# Reading the interface between a minibinder and a DUF1801 protein

The starting design is a helical minibinder of 90 residues that lays its fourth helix across the strands and neighbouring loops of its target, a DUF1801 domain-containing protein from Bacillaceae.

Target sequence: MRLEAESPEEYVDKLPADWRRDQLLAVREKLLAHKAVKEEMEHGMLMYRIGMTRLFHVSVQKAYVSVYAGCIAKVDPEKKLLQDFSVGKSCIRIGRSIQLDETGLPQFIAAAVAKARRGEDVGC

Starting binder sequence: QSMENIDDLFKIMSNFDEYAEIFIDIVREILKEEDIPDDVREVLKEFLKALEEGDEDKVQNVLIEIYYDSKVQKFAIKKLKKLYNKYVNQ

Here is the predicted structure of the unmutated complex.
């Protein structure tokens, strides 16, 4: 779902008050816990970068909160961290019942941040 | 609206109703080519399906997949740009 917003604060304010907003806020908290991570709007989504390297995009969709993460296999090659999610090549789909702190998503985010801080490419 | 890069494609698709039919025609024409790399062909099939269904969430998914895959992005944008420019100059 694309929202017309000029800032991350406006994007969050425009979200429907349902479970997707709650999940988006939970993901946002995990990303912003990393001090090097900056949050901006890009292409109607929340975008998260370190320096000039874009690491994540996050958006609310009809059925999920989608976390786009470049090449997931580069960050989690053994597929150990994201077993609780429906996962595509670059997309982690967060459903209603997911408790993020009980998943590997915080660890996946930390691993992607660490790769970016080392100057490593996280895209395919 | 110009079509030079992936950022332009995001902006074009943000006006879905205006551009969807144009890109359906363009992607169908590209998919007739036999020498497209398999990974590019699969992404373009997903793009076409999302466009035909009018599923703007799926369109966004495909565009960000292209965004993060530099090899697919380079090939797909080159083809889309060529046909888009031909289409809008008629």
């Amino acid at each position: 779902m694309r929202l017309e917003a000029e800032s991350p604060e406006e994007y969050v304010d425009k979200l429907p008050a349902d479970w997707r907003r709650d999940q988006l806020l939970a993901v946002r908290e995990k990303l912003l816990a990393h001090k090097a991570v900056k949050e901006e709007m890009e292409h109607g989504m929340l975008m998260y970068r370190i320096g000039m390297t874009r690491l994540f995009h996050v958006s609310v969709q009809k059925a999920y909160v989608s976390v786009y993460a470049g090449c997931i296999a580069k960050v989690d090659p053994e597929k150990k961290l994201l077993q609780d999610f429906s996962v595509g090549k670059s997309c982690i789909r967060i459903g209603r019942s997911i408790q993020l702190d009980e998943t590997g998503l915080p660890q996946f985010i930390a691993a992607a941040v660490a790769k970016a801080r080392r100057g490593e490419d996280v895209g395919c | 609206q110009s079509m030079e890069n992936i950022d332009d494609l995001f902006k074009i698709m943000s006006n879905f109703d205006e551009y969807a039919e144009i890109f359906i025609d363009i992607v169908r024409e590209i998919l007739k080519e036999e020498d497209i790399p398999d990974d590019v062909r699969e992404v373009l099939k997903e793009f076409l399906k999302a466009l035909e269904e009018g599923d703007e969430d799926k369109v966004q998914n495909v565009l960000i997949e292209i965004y993060y895959d530099s090899k697919v992005q380079k090939f797909a944008i080159k083809k889309l740009k060529k046909l888009y420019n031909k289409y809008v100059n008629q």

Along helix 4, binder Asp57, Gln60 and Asn61 make hydrogen bonds around target Ser59, Gln61 and Tyr68. Binder Ile64, Tyr67 and Tyr68 gather around target His57, and binder Asp69, in the following loop, forms a salt bridge with target Lys89. From helix 1, binder Asp7 and Phe10 reach target His43.

All structures and effects described here are computed, and none has been confirmed by experiment. Each variant adds one binder mutation to the parent sequence, meaning the best design up to that point.

## The middle and end of helix 4

The first variant changes binder Asn61 to Trp. The asparagine hydrogen-bonds to target Gln61 and Tyr68 and rests against that tyrosine. Predicted binding is far weaker, and the mutation is dropped. The binder can no longer be placed reliably on the target, so there are no new contacts to read. A bulky indole probably cannot fit a site that holds a short polar group.

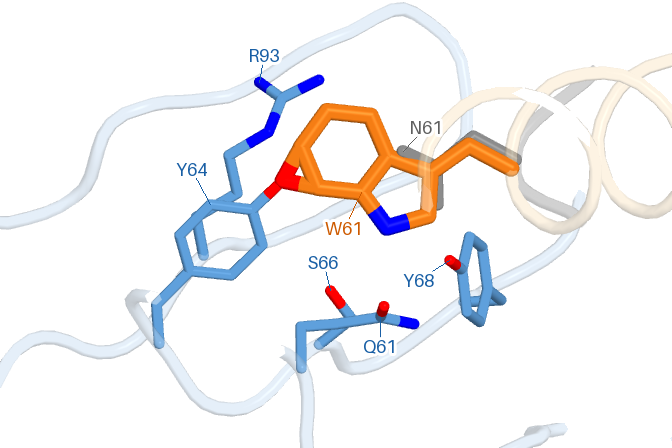
Binder Asn61 to Trp, with the old side chain in gray, the new one in orange, and target Gln61, Tyr64, Ser66, Tyr68 and Arg93 in blue. These views use one predicted model apiece and draw its polar contacts as dashes; only those that persist from model to model count as bonds in the text.

Two turns along the helix, binder Tyr68 is mutated to Glu. The tyrosine lies against target His57, Tyr68 and Gly70, hydrogen-bonds to that histidine, and pairs its backbone with that of target Cys124. The modelled interaction gets much weaker, again without a dependable bound arrangement. Replacing a broad ring with a charged group likely removes packing on which the helix depends.

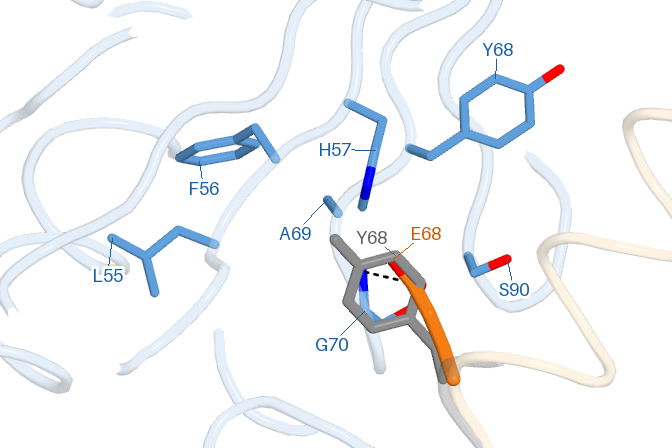
Binder Tyr68 to Glu, beside target Phe56, His57, Tyr68 and Gly70.

Changing binder Tyr68 to Phe removes only the hydroxyl, the group that hydrogen-bonds to target His57. This is expected to reduce affinity, so tyrosine stays. The new ring still meets target His57 and Gly70, and the backbone link to target Cys124 survives, but the bond to the histidine and the packing against target Tyr68 disappear. Binder Gln60 also loses its bond to target Ser59. Phenylalanine seems to offer nothing in exchange for the contacts it gives up.

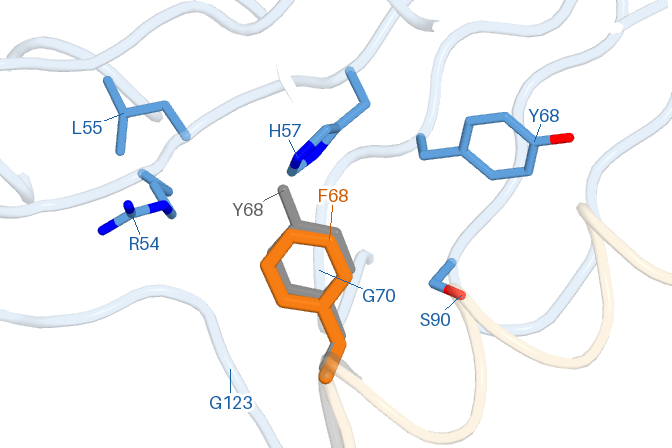
Binder Tyr68 to Phe, shown with target Arg54, His57, Tyr68 and Gly70.

The next variant takes binder Asn61 to Asp, putting a negative charge where the amide bonds to target Gln61 and Tyr68. Predicted binding is stronger, and this variant becomes the parent sequence. Aspartate keeps the hydrogen bond and packing with target Tyr68 and adds a salt bridge to target Arg93. Nearby, binder Gln60 gains a bond to target Tyr68, and binder Glu65 settles against target Lys89. The likely advantage is a charge that complements the arginine without adding bulk.

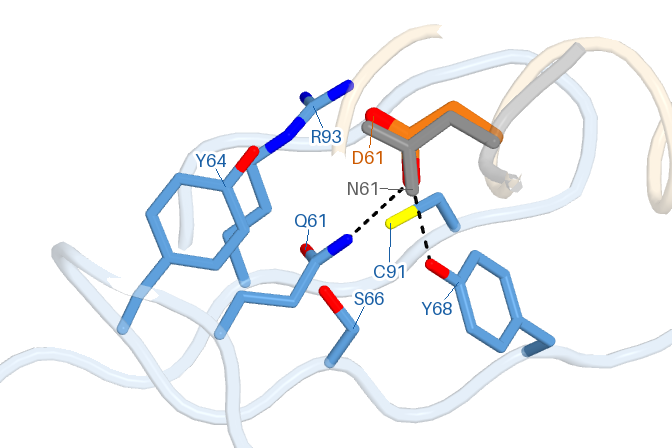
Binder Asn61 to Asp, among target Gln61, Tyr64, Ser66, Tyr68, Cys91 and Arg93.

## The amino terminus and the face of helix 4

At the start of the chain, binder Gln1 is changed to Pro. The glutamine sits in a loop and has no lasting contact with the target. The modelled interaction is essentially unchanged, and the parent sequence is kept. Proline makes no steady contact either, which probably explains the indifference.

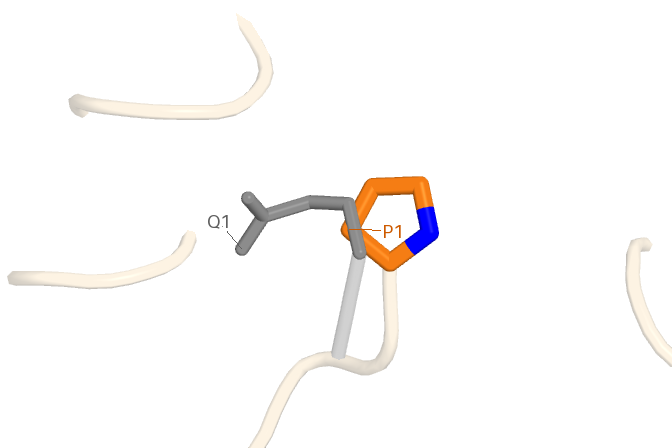
Binder Gln1 to Pro, with no target residue near enough to be drawn.

Back on helix 4, the mutation is binder Gln60 to Ile. The glutamine leans on target Met45 and hydrogen-bonds to target Ser59 and Tyr68. A large loss of affinity is expected. Isoleucine touches target Arg2, Met45 and Tyr68, but its side chain cannot hydrogen-bond, and the backbone of binder Asp57 loses its bond to target Gln61. Hydrophobic contact appears to be a poor substitute for well-placed polar bonds here.

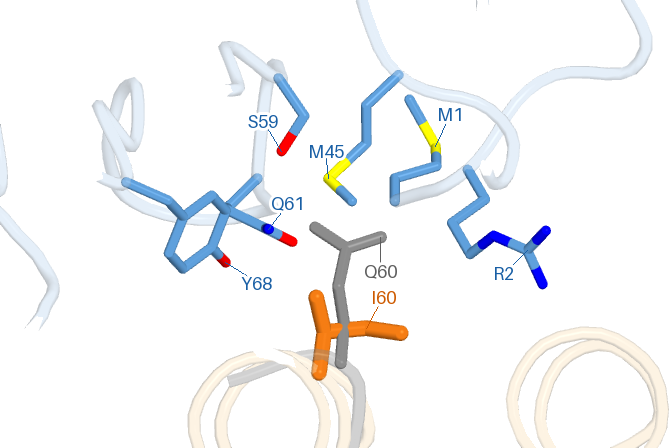
Binder Gln60 to Ile, near target Arg2, Met45, Ser59, Gln61 and Tyr68.

Binder Ile64 to Val shortens a side chain that nestles against target Met45, His57 and Tyr68. Predicted binding stays about the same, and the mutation is not carried forward. Valine no longer reaches the histidine. Further up the helix, binder Glu56 gains a salt bridge to target Lys62, while binder Asp57 trades a bond to the backbone of target Met1 for one to that of target Ala63. These gains may offset the lost packing.

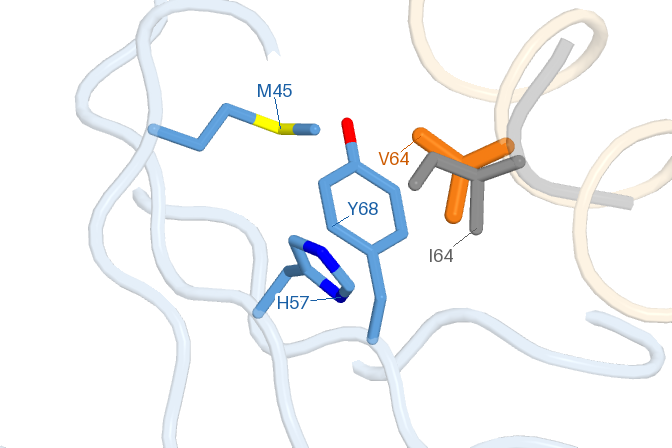
Binder Ile64 to Val, facing target Met45, His57 and Tyr68.

At the same site, binder Ile64 to Met offers target Met45, His57 and Tyr68 a longer, unbranched neighbour. The modelled interaction gets stronger, so Met64 joins Asp61 in the parent sequence. Methionine keeps the packing that isoleucine had, while binder Glu56 and Asp57 rearrange their contacts just as they do with valine. Its flexibility plausibly lets the helix engage the loop around target Lys62 without letting go of target His57.

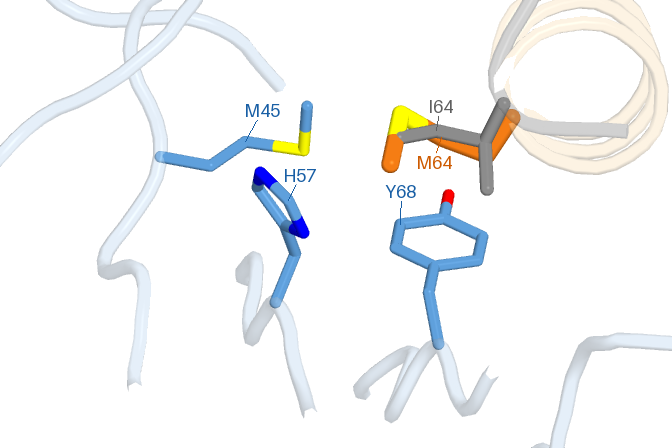
Binder Ile64 to Met, facing target Met45, His57 and Tyr68.

The next mutation is binder Gln60 to Arg. In the current parent sequence, the glutamine hydrogen-bonds to target Ser59, Gln61 and Tyr68. Predicted binding is weaker. Arginine gives up those bonds, reaching instead to the backbone of target Met1 and lying along target Met45 and Tyr68. The salt bridge from binder Glu56 to target Lys62 is also lost. The side chain is probably too long to put its polar end where the amide sits.

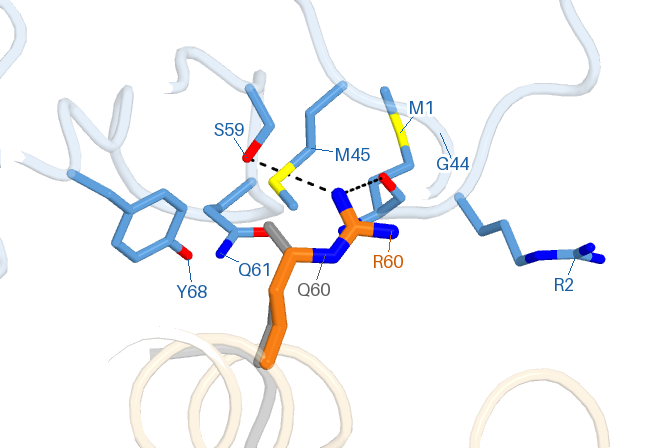
Binder Gln60 to Arg, with target Met1, Met45, Ser59, Gln61 and Tyr68.

One turn earlier, binder Asp57 is mutated to Met. The aspartate fits against target Gln61, Lys62 and Tyr64 and hydrogen-bonds to the backbone of target Lys62 and Ala63, while its own backbone bonds to target Gln61. The change is expected to reduce affinity and is set aside. Methionine retains only packing against target Gln61, and binder Glu56 loses its salt bridge. A short carboxylate is well suited to accepting bonds from a loop's backbone amides, which is likely the role methionine cannot fill.

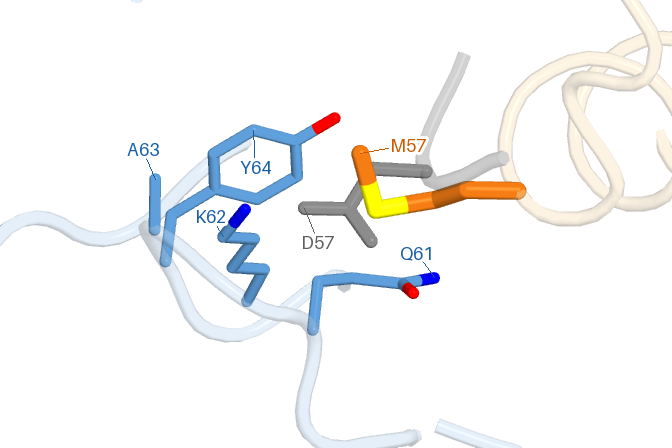
Binder Asp57 to Met, beside target Gln61, Lys62, Ala63 and Tyr64.

## Helix 5 and the aromatic end of helix 4

In helix 5, binder Lys78 to Arg exchanges one positive side chain for another at a position with no persistent target contact. Little changes in predicted binding, and lysine is retained. Arginine finds no regular partner either. Binder Tyr68 loses its contact with target Ala69, apparently at little cost.

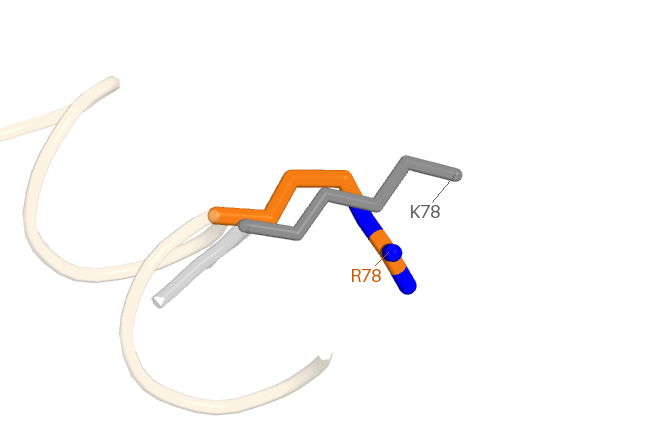
Binder Lys78 to Arg, with no target residue close enough to appear.

Binder Tyr68 to Trp enlarges a ring that now sits against target His57, Tyr68, Ala69 and Gly70, with hydrogen bonds to target His57 and the backbone of target Phe56. The modelled interaction holds about level, so the parent sequence keeps tyrosine. Tryptophan lacks those side-chain bonds, but preserves contact with target His57 and Gly70 and the backbone link to target Cys124. It also spreads onto target Arg54, Leu55, Val122 and Gly123. This wider packing may supply the compensation that phenylalanine does not.

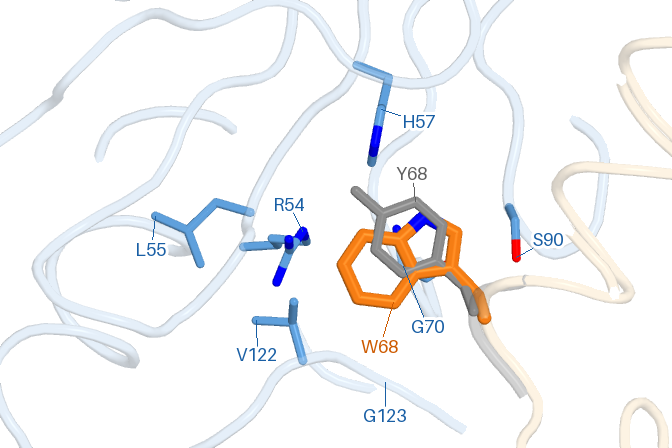
Binder Tyr68 to Trp, among target Arg54, Leu55, His57, Gly70, Val122 and Gly123.

Next door, binder Tyr67 is changed to Phe. The tyrosine hydrogen-bonds to target Glu42 and Arg54 and rests on target Arg54 and His57. No appreciable change in affinity is expected, and the mutation is not adopted. Phenylalanine keeps the packing without the hydrogen bonds, suggesting that the ring does most of the work. The same mutation weakens predicted binding at binder position 68, so neighbouring hydroxyls need not be equally valuable.

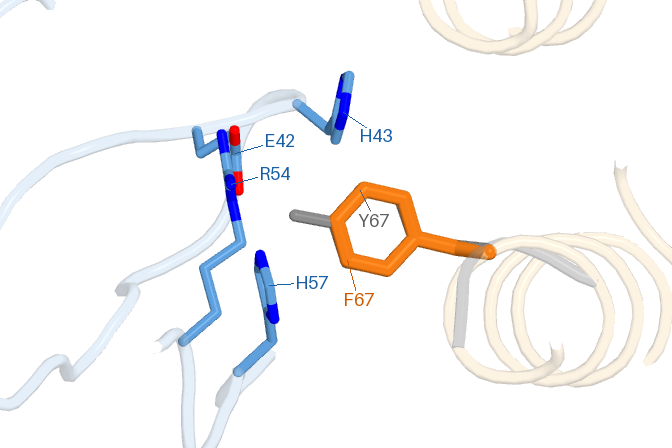
Binder Tyr67 to Phe, near target Glu42, His43, Arg54 and His57.

## Helix 1 and the adjoining side of helix 4

On helix 1, binder Asp7 to Tyr replaces a residue that touches and hydrogen-bonds to target His43. Predicted binding is much as before, leaving the parent sequence in place. Tyrosine lies against the histidine without bonding to it, and binder Phe10 loses its own contact there. Either the new ring makes up for these losses or this edge of the interface contributes little.

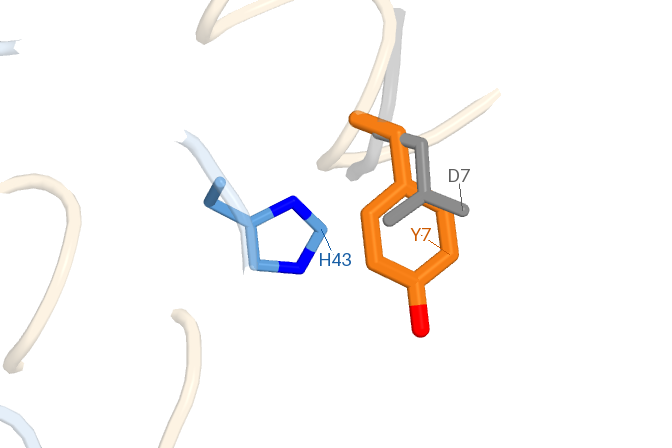
Binder Asp7 to Tyr, next to target His43.

Returning to helix 4, binder Gln60 to Glu puts a carboxylate in place of the amide that bonds to target Ser59, Gln61 and Tyr68. The modelled interaction gets weaker. Glutamate still bonds to target Ser59 and Gln61 and touches target Met45, but the bond to target Tyr68 is gone, as is the one from the backbone of binder Asp57 to target Gln61. The site may need an amide's ability to donate as well as accept hydrogen bonds, or may disfavour another negative charge beside binder Asp57 and Asp61.

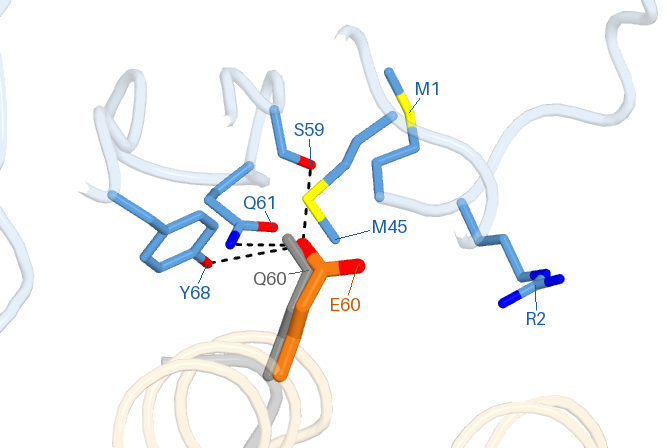
Binder Gln60 to Glu, with target Met45, Ser59, Gln61 and Tyr68.

Binder Asp7 to Glu lengthens the acidic side chain that contacts target His43. Expected affinity is about the same, and aspartate stays. Glutamate reproduces the hydrogen bond and packing with the histidine, so the position seems to have room for the extra length.

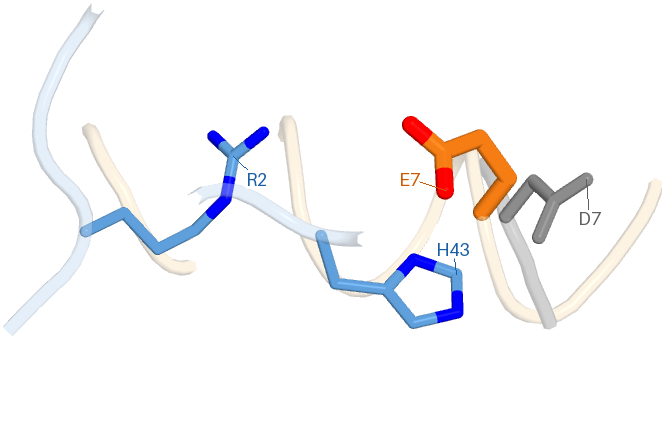
Binder Asp7 to Glu, near target Arg2 and His43.

A turn further along helix 1, binder Phe10, whose ring rests on target His43, is mutated to Trp. Predicted binding is weaker, and phenylalanine is kept. Tryptophan reaches target Arg2, His43 and Met45 and bonds to the histidine's backbone. However, binder Asp7 loses its hold on that histidine, and binder Tyr68 loses its bond to target Phe56. The larger ring may crowd its neighbours, but similar losses are tolerated in other variants, so the contacts do not fully explain the result.

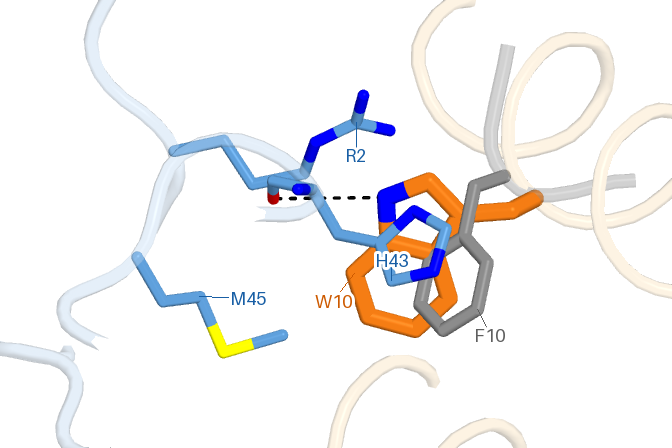
Binder Phe10 to Trp, beside target Arg2, His43 and Met45.

## The whole interface

The best design carries two mutations, Asn61 to Asp and Ile64 to Met. Its predicted binding is far stronger than that of the starting design, and its interface is modelled with confidence.

Final binder sequence: QSMENIDDLFKIMSNFDEYAEIFIDIVREILKEEDIPDDVREVLKEFLKALEEGDEDKVQDVLMEIYYDSKVQKFAIKKLKKLYNKYVNQ

In this complex, binder Asp61 hydrogen-bonds to target Gln61, Tyr64, Ser66 and Tyr68 and pairs with target Arg93. One turn away, binder Met64 covers target Met45, His57 and Tyr68.

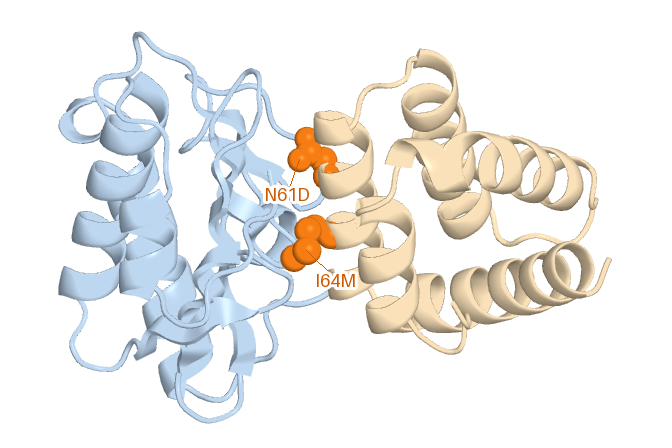
The whole final complex, with the target in pale blue, the binder in pale orange, and the side chains of binder Asp61 and Met64 as orange spheres.

The predictions favour a binder whose interface is carried by helix 4, running from polar residues to aromatic ones. At the polar end, they favour aspartate at binder position 57 to hold the backbone of the target loop, neutral glutamine at 60 to bond with target Ser59, Gln61 and Tyr68, and aspartate at 61 to meet target Arg93. Beyond these, they favour a flexible hydrophobic methionine at binder position 64 and a large aromatic residue, tyrosine or tryptophan, at 68. Tyrosine and phenylalanine serve about equally at 67, and binder positions 1, 7 and 78 tolerate the mutations tried.

The changes predicted to cost most are a bulky ring at binder position 61, a branched hydrophobic residue at 60 and an acid at 68. The predictions also argue against either charge at 60, methionine at 57, phenylalanine at 68 and tryptophan at 10.